# Shaping a nanobody against a TusA sulfurtransferase

How does a binder grip a surface that is part greasy and part polar? This site, on a bacterial sulfurtransferase of the TusA family, is mostly helical. It sets proline, valine, isoleucine and tryptophan among lysines, an aspartate and a glutamine. Covering the nonpolar groups can pay, but polar groups that lose their water need new partners.

The target: MTTSIAADKVLDCTGLLCPIPVIKTSKAIKEIEVGQVLKMIATDPGAPADMEAWAKQTGNELLASEKENGTFVFFIRRTQ

The starting binder, a nanobody: QVQLQESGGGLVQAGGSLRLSCAASERNLNYYMIGWFRQAPGREREFLAQIYWGNGISYYAESVKDRTTISRDNAKNTVYLEMNNLNADDTGIYFCAAFNVFLGFDEDDYKYWGQGTQVTVSS

Predicted starting complex, target first:
Amino acid sequence: MTTSIAADKVLDCTGLLCPIPVIKTSKAIKEIEVGQVLKMIATDPGAPADMEAWAKQTGNELLASEKENGTFVFFIRRTQ
Amino acid sequence: QVQLQESGGGLVQAGGSLRLSCAASERNLNYYMIGWFRQAPGREREFLAQIYWGNGISYYAESVKDRTTISRDNAKNTVYLEMNNLNADDTGIYFCAAFNVFLGFDEDDYKYWGQGTQVTVSS
């Protein structure tokens, strides 16, 4: 079942290479409130591993990490 | 904590080239962006180029991209800046800087800075 998670902000990083999606995610997460959800979309094949490492190191919650037709979709909750 | 040491500055003739080195103390630079900046007297600090250590992908300021190369040597934990066709406007203090990309910062958020190396372009 594909995620039904609602997002408060969408960040489109398609076409961008590592590490740009992670950098933009770090900036975008600070633009939402604690408890809110960021949806980030990327096409860089390194994005899933980078986002998992990013979530662990920053303490933000990676709610979902999905792949759909060569596109990666991440849902992140800001935890503060 | 990353400590950075620049070298390779000095006096250069107009039309010449520079090659600067930035040696990093940290052995694990994975997930670090390393960049070069410069500051001319009386001017604001200017971004020149940056390289992501993990994959070597480089980004350049448009004003200098035609004559500038940033590169890395994994074995020496060193980042290099080469710039050709120098002129008097290239005179200034050149800084190496770094940040961890997980902190999500732009050029204003480079956390670690070297002491700088002076480059003087003579005519």

All structures and binding effects here are computed, and none has been measured. Nanobody numbering simply runs along the chain. Each design makes its changes to the template, the best-ranked nanobody so far.

1. Q: What happens with Tyr52 to Phe and Leu103 to Tyr? In CDR2, Tyr52 rests against target Cys18 and Pro19, while Leu103 in CDR3 only grazes target Ser26. A: Predicted binding is improved, and both changes enter the template. Phe52 keeps the same partners. Tyr103 lies against target Gln57 and Thr58 and hydrogen bonds to the Gln57 backbone. The binder's Tyr31 also gains contact with target Asp50, and the backbone of its Val101 bonds to target Ser26. Tyr103's reach is a plausible cause, though neither change is tested alone.

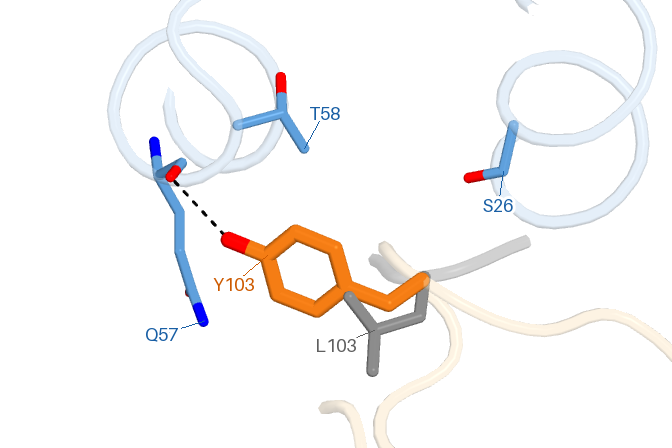
Leu103 to Tyr, with the old side chain gray, the new one orange, and target Ser26, Gln57 and Thr58 blue. Here and below, any dashes link polar atoms that lie close in one sampled model; the text goes by what most predictions agree on, which may be fewer bonds.

2. Q: How about Asn100 to Tyr with Phe102 to Leu, both in CDR3? Asn100 brushes target Gln57. Phe102 sits against target Val22, Ala53, Trp54 and Gln57, and its backbone hydrogen bonds to Ser26. A: The design is predicted to bind worse. Tyr100 meets target Gln57, but Leu102 loses Val22 and the Ser26 bond. Despite some gains elsewhere, the hydrogen bonds from binder Val101 and Tyr103 also go. Leucine may underfill the ring's space.

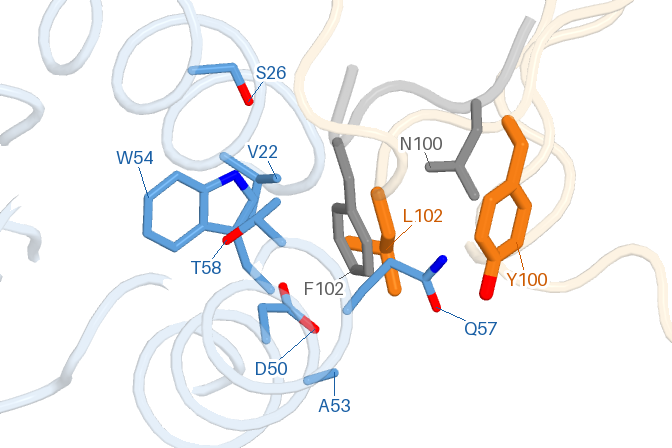
Phe102 to Leu and Asn100 to Tyr, with target residues including Val22, Trp54 and Gln57.

3. Q: What follows from Phe52 to Gly and Asn100 to Leu? Phe52 covers target Cys18 and Pro19, and Asn100 is just within reach of target Gln57. A: The modelled interaction gets much weaker, with no reliable placement of the nanobody. Glycine leaves no side chain to cover the proline, a likely cost, though Leu100 may contribute.

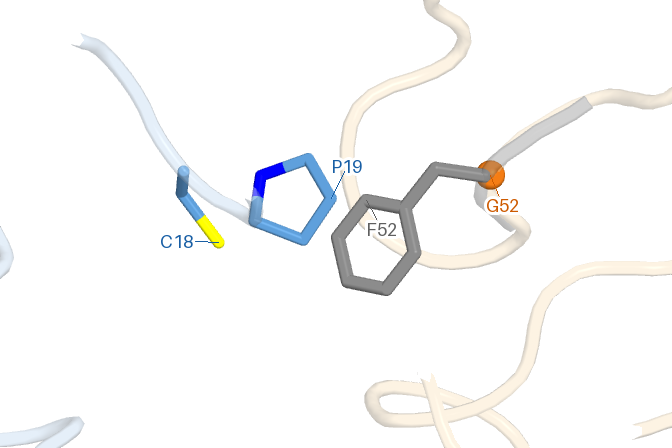
Phe52 to Gly, laid onto the template's pose beside target Cys18 and Pro19.

4. Q: What does Phe102 to Thr do alone? The ring touches target Val22, Ala53, Trp54 and Gln57. A: This change is expected to reduce affinity sharply, and the binding position becomes uncertain. Small, polar threonine probably cannot cover that largely nonpolar patch.

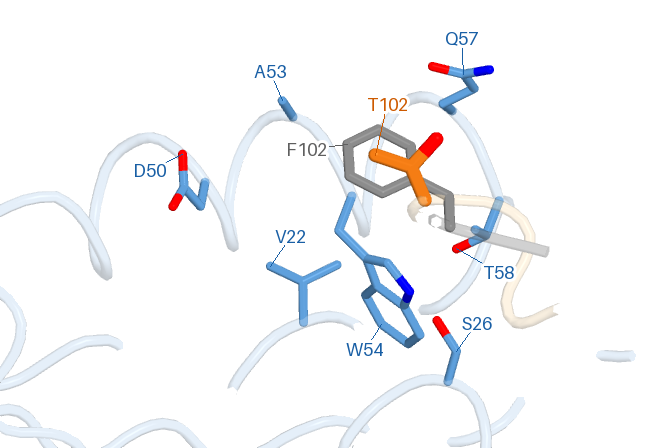
Phe102 to Thr, overlaid on the template's pose near target Val22, Ala53, Trp54 and Gln57.

5. Q: What about Phe52 to Val with Tyr103 to Gln? Phe52 contacts target Cys18 and Pro19, while Tyr103 meets target Gln57 and Thr58. A: Predicted binding is greatly reduced, and no dependable arrangement emerges. Valine remains nonpolar and glutamine can hydrogen bond, but neither offers a flat face. Either lost ring could be responsible.

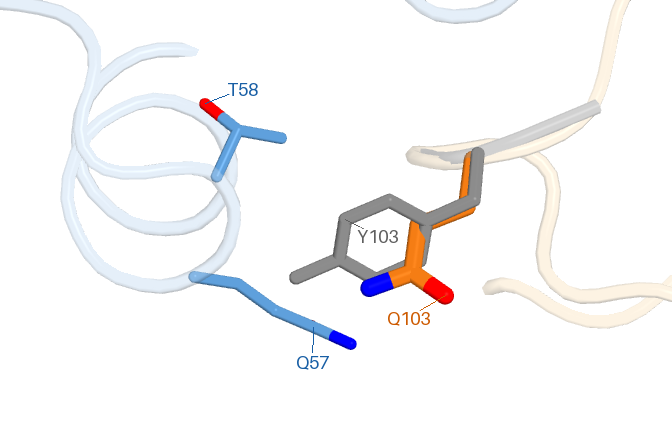
Tyr103 to Gln, beside target Gln57 and Thr58.

6. Q: How does Tyr31 to Phe combine with Phe102 to Leu? In CDR1, Tyr31 lies against target Asp50 and Ala53 and hydrogen bonds to Asp50. Phe102 occupies the patch around target Trp54. A: The pair is predicted to destabilize the complex severely, leaving its geometry unresolved. Leu102 still allowed a defined complex in design 2, so losing the Tyr31 hydroxyl may add to the damage, although that design also carried Tyr100.

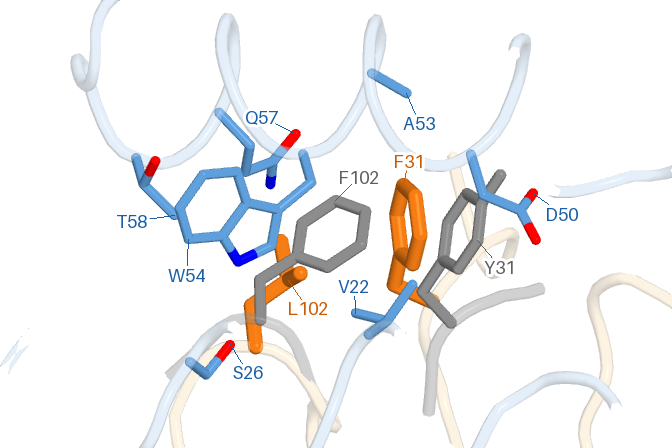
Tyr31 to Phe and Phe102 to Leu, with target residues including Asp50, Ala53 and Trp54.

7. Q: Where do Met33 to Phe and Tyr103 to Leu lead? Met33 in CDR1 skims target Pro19 and Ile23. Tyr103 touches target Thr58 and bonds to the Gln57 backbone. A: The modelled interaction gets weaker. Phe33 settles against target Pro19, but Leu103 only brushes Lys30 and Thr58, and binder Val101 loses its bond to target Ser26. This fits a useful role for Tyr103, without separating the two changes.

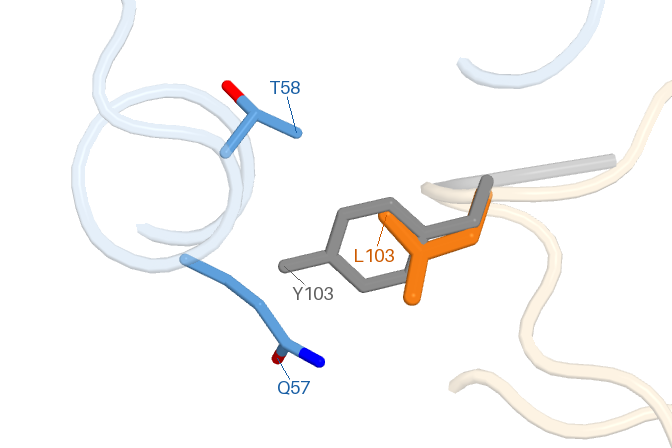
Tyr103 to Leu, near target Gln57 and Thr58.

8. Q: What comes of Tyr31 to Ile and Tyr103 to Thr? The first tyrosine hydrogen bonds to target Asp50, the second to the backbone of target Gln57. A: The design is predicted to bind far worse and has no trustworthy docking position. Isoleucine has no hydroxyl, and threonine's is probably too close to the backbone to substitute.

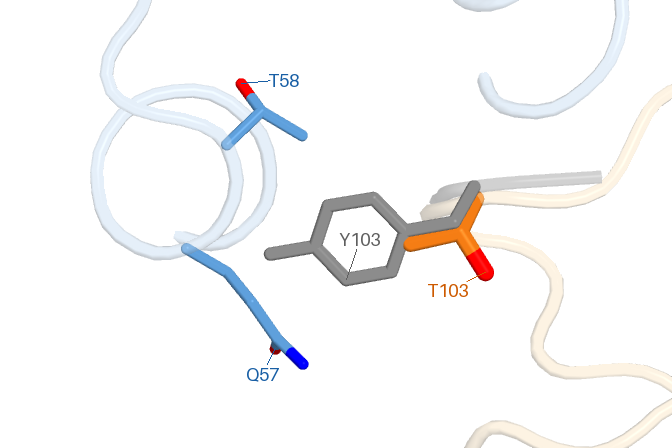
Tyr103 to Thr, shown with target Gln57 and Thr58.

9. Q: What is the effect of Phe52 to His, exchanging the ring that faces target Cys18 and Pro19? A: Predicted binding falls steeply, and the nanobody's placement is unclear. Aromatic character alone seems insufficient. Histidine is smaller and more polar than phenylalanine or the original tyrosine, which may suit this nonpolar spot poorly.

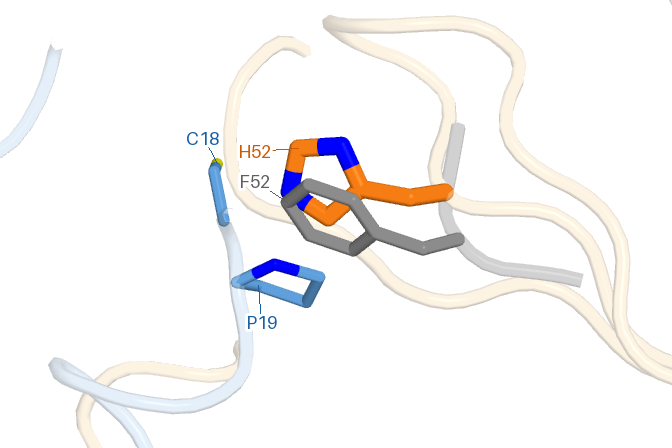
Phe52 to His, next to target Cys18 and Pro19.

10. Q: And Phe102 to Ile, at the position touching target Val22, Ala53, Trp54 and Gln57? A: It is expected to reduce affinity greatly, with no convincing model of the complex. Isoleucine is hydrophobic too, so the ring's size and shape probably matter.

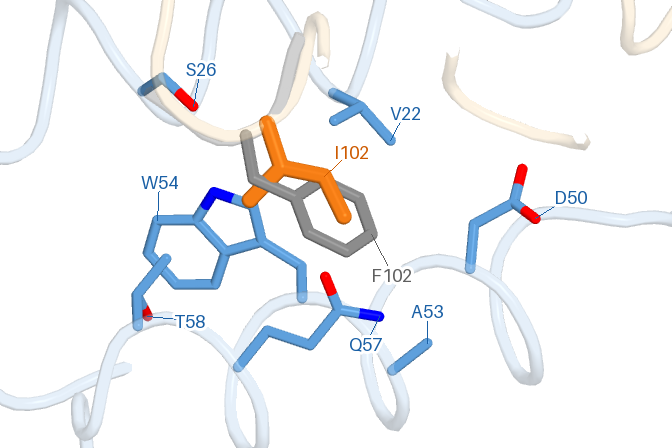
Phe102 to Ile, among target residues including Val22, Ala53 and Trp54.

11. Q: How do Tyr59 to Arg and Val101 to Tyr fare? Tyr59, in CDR2, grazes target Pro19 and Ile20. Val101 contacts target Pro19 and Ile23, with a backbone bond to Ser26. A: Predicted binding is reduced. Arg59 finds no steady partner, and Tyr101 adds target Val22 but loses the Ser26 bond. Binder Asn100 gains a bond to target Gln57, while Tyr31 parts from target Asp50. The bulky ring may shift the binder's seating.

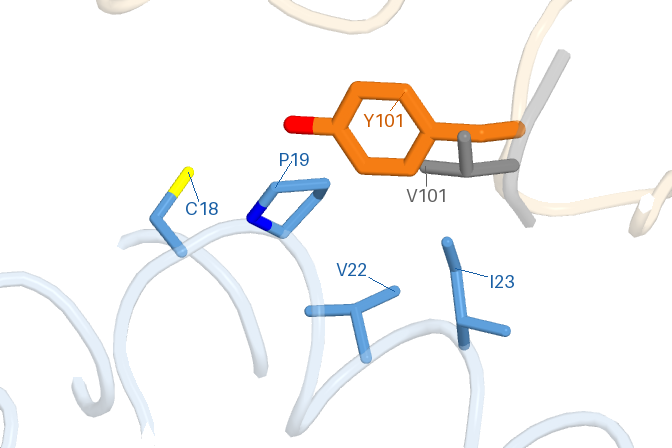
Val101 to Tyr, with target Cys18, Pro19, Val22 and Ile23.

12. Q: What does Val101 to Ile do? The valine sits against target Pro19 and Ile23, its backbone bonded to Ser26. A: The change is expected to enhance affinity, and it joins the template. Ile101 reaches target Val22 while keeping the old contacts, and the backbone of binder Tyr103 gains a hydrogen bond to target Lys30. One extra carbon seems to fill spare room without upsetting the loop.

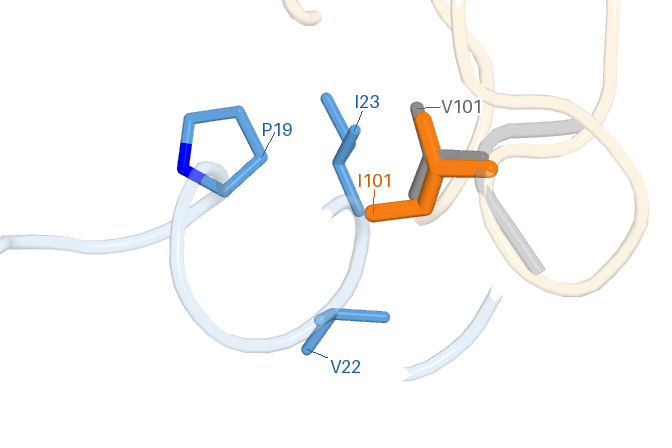
Val101 to Ile, beside target Pro19, Val22 and Ile23.

13. Q: What about Phe105 to Ile, where this CDR3 ring lies against target Lys27? A: The modelled interaction gets much weaker. Ile105 makes only glancing contact with the lysine. A broad ring probably covers lysine's long carbon chain better than a branched side chain can.

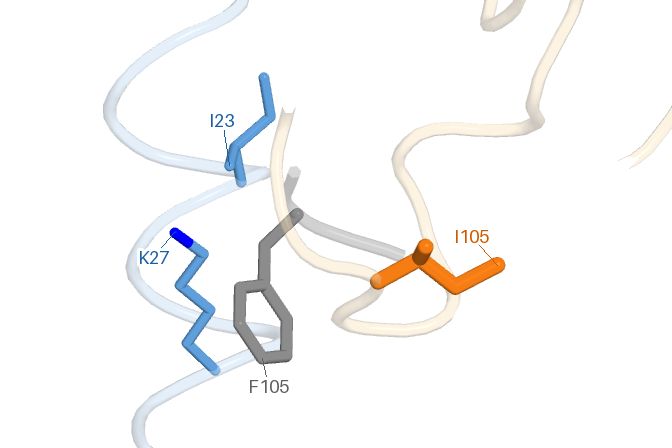
Phe105 to Ile, near target Ile23 and Lys27.

14. Q: What results from Tyr31 to Ile with Tyr59 to Arg? Tyr31 engages target Asp50 and Ala53, and Tyr59 skims target Pro19 and Ile20. A: The design is predicted to bind far worse. Ile31 merely brushes target Gln57, and Arg59 has no lasting contact. Losing the Asp50 bond is a likely cause, though the arginine may share the blame.

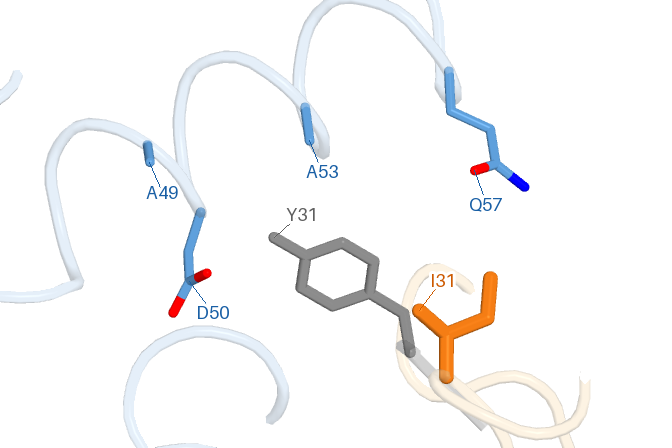
Tyr31 to Ile, with target Ala49, Asp50, Ala53 and Gln57.

15. Q: How does Tyr31 to His fare alone? The tyrosine touches target Ala53 and hydrogen bonds to Asp50. A: Predicted binding is greatly reduced, and His31 keeps no steady hold on the target. Histidine can donate a hydrogen bond but is shorter. This position appears to need both tyrosine's reach and its hydroxyl.

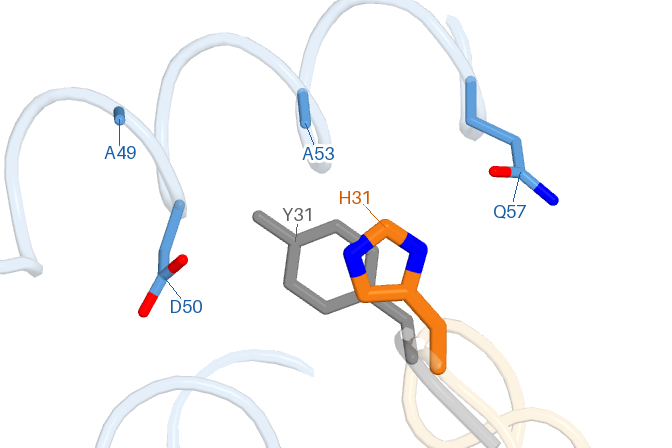
Tyr31 to His, near target Asp50 and Ala53.

16. Q: What happens with Phe102 to Pro? The ring contacts the patch around target Trp54, and the backbone bonds to target Ser26. A: The change is predicted to destabilize the complex severely, and no binding position can be trusted. Proline removes the aromatic ring and the backbone NH while constraining the loop, and any of these could hurt.

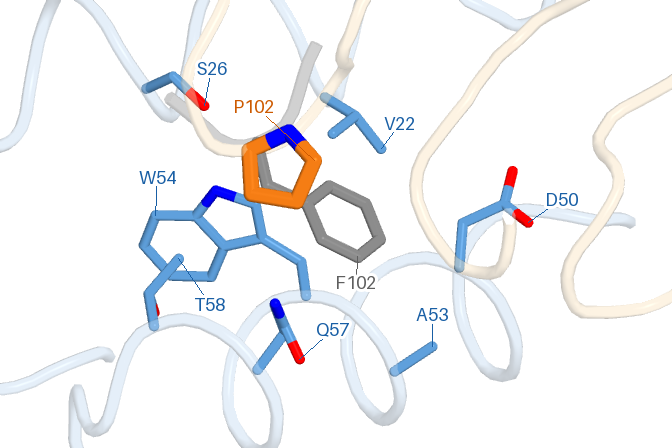
Phe102 to Pro, with target residues including Ser26, Ala53 and Trp54.

17. Q: What does Phe99 to Tyr do? In the template, this CDR3 residue has no steady target contact. A: Predicted binding is improved, and Tyr99 is carried forward. It only grazes target Ile23, so the contacts do not explain the gain.

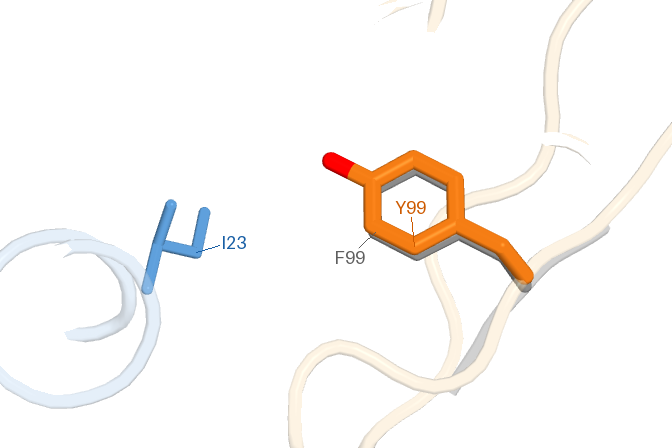
Phe99 to Tyr, beside target Ile23.

18. Q: How about Phe105 to Glu? The ring now rests against target Ile23 and Lys27. A: This is expected to reduce affinity sharply. Glu105 still touches target Lys27 but loses Ile23, and binder Tyr103 loses its bond to target Lys30. As with isoleucine, the ring's broad surface seems to be missed, and an opposite charge beside the lysine does not compensate.

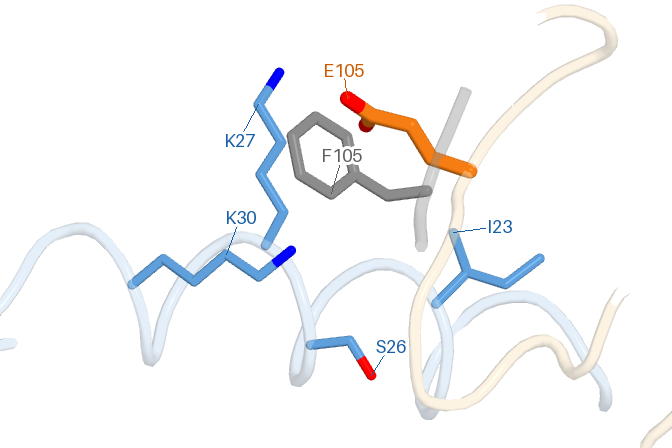
Phe105 to Glu, with target Ile23, Ser26, Lys27 and Lys30.

19. Q: What follows from Ile101 to Pro and Tyr103 to Trp? Ile101 touches target Pro19, Val22 and Ile23 and bonds to Ser26. Tyr103 meets target Gln57 and Thr58 and bonds to Lys30 and the Gln57 backbone. A: The modelled interaction gets weaker. Pro101 loses target Val22 and the Ser26 bond, and Trp103 retains only its packing against Gln57. New contacts appear elsewhere, but binder Tyr31 leaves target Asp50 and Ala53. The missing backbone NH and hydroxyl may both contribute.

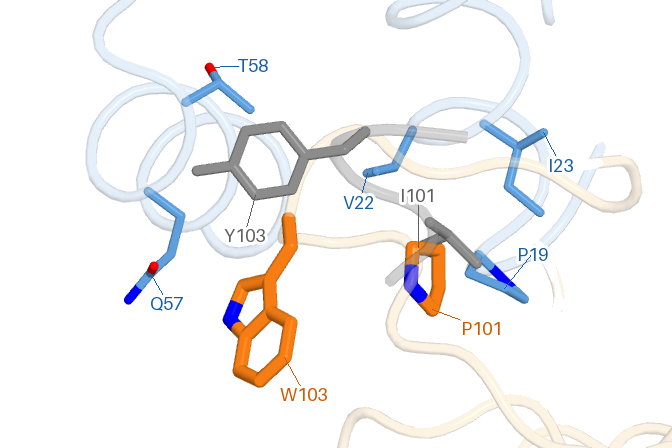
Ile101 to Pro and Tyr103 to Trp, with target Pro19, Val22, Ile23, Gln57 and Thr58.

The best overall is design 17, which carries Tyr52 to Phe, Phe99 to Tyr, Val101 to Ile and Leu103 to Tyr. It is predicted to bind far better than the starting nanobody, with a confidently modelled interface.

Its sequence: QVQLQESGGGLVQAGGSLRLSCAASERNLNYYMIGWFRQAPGREREFLAQIFWGNGISYYAESVKDRTTISRDNAKNTVYLEMNNLNADDTGIYFCAAYNIFYGFDEDDYKYWGQGTQVTVSS

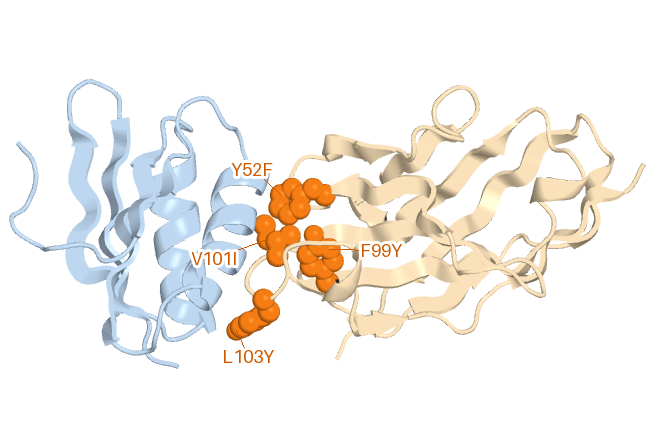
The final complex, with the target pale blue, the binder pale orange and the changed side chains as orange spheres.

So what does this target want from a binder? The predictions favor a closely fitted, mostly aromatic CDR3. Phe102 covers target Val22, Ala53, Trp54 and Gln57, while the medium-sized, nonpolar Ile101 fits against Pro19, Val22 and Ile23. The backbones of both hydrogen bond to target Ser26. Phe105 supplies a flat face for target Ile23 and Lys27, and tyrosine is preferred at binder position 99 for reasons that remain unclear.

Around that core, the predictions favor tyrosines at binder positions 31 and 103, long enough to hydrogen bond to target Asp50 and the Gln57 backbone. In CDR2, a six-membered ring at position 52 covers target Cys18 and Pro19, and Asn55 bonds to the Cys18 backbone. They argue against smaller side chains at binder positions 31, 52, 102 and 105, including histidine at the first two and glutamate at the last. They also disfavor proline at 102 and, less certainly, proline or a bulky ring at 101.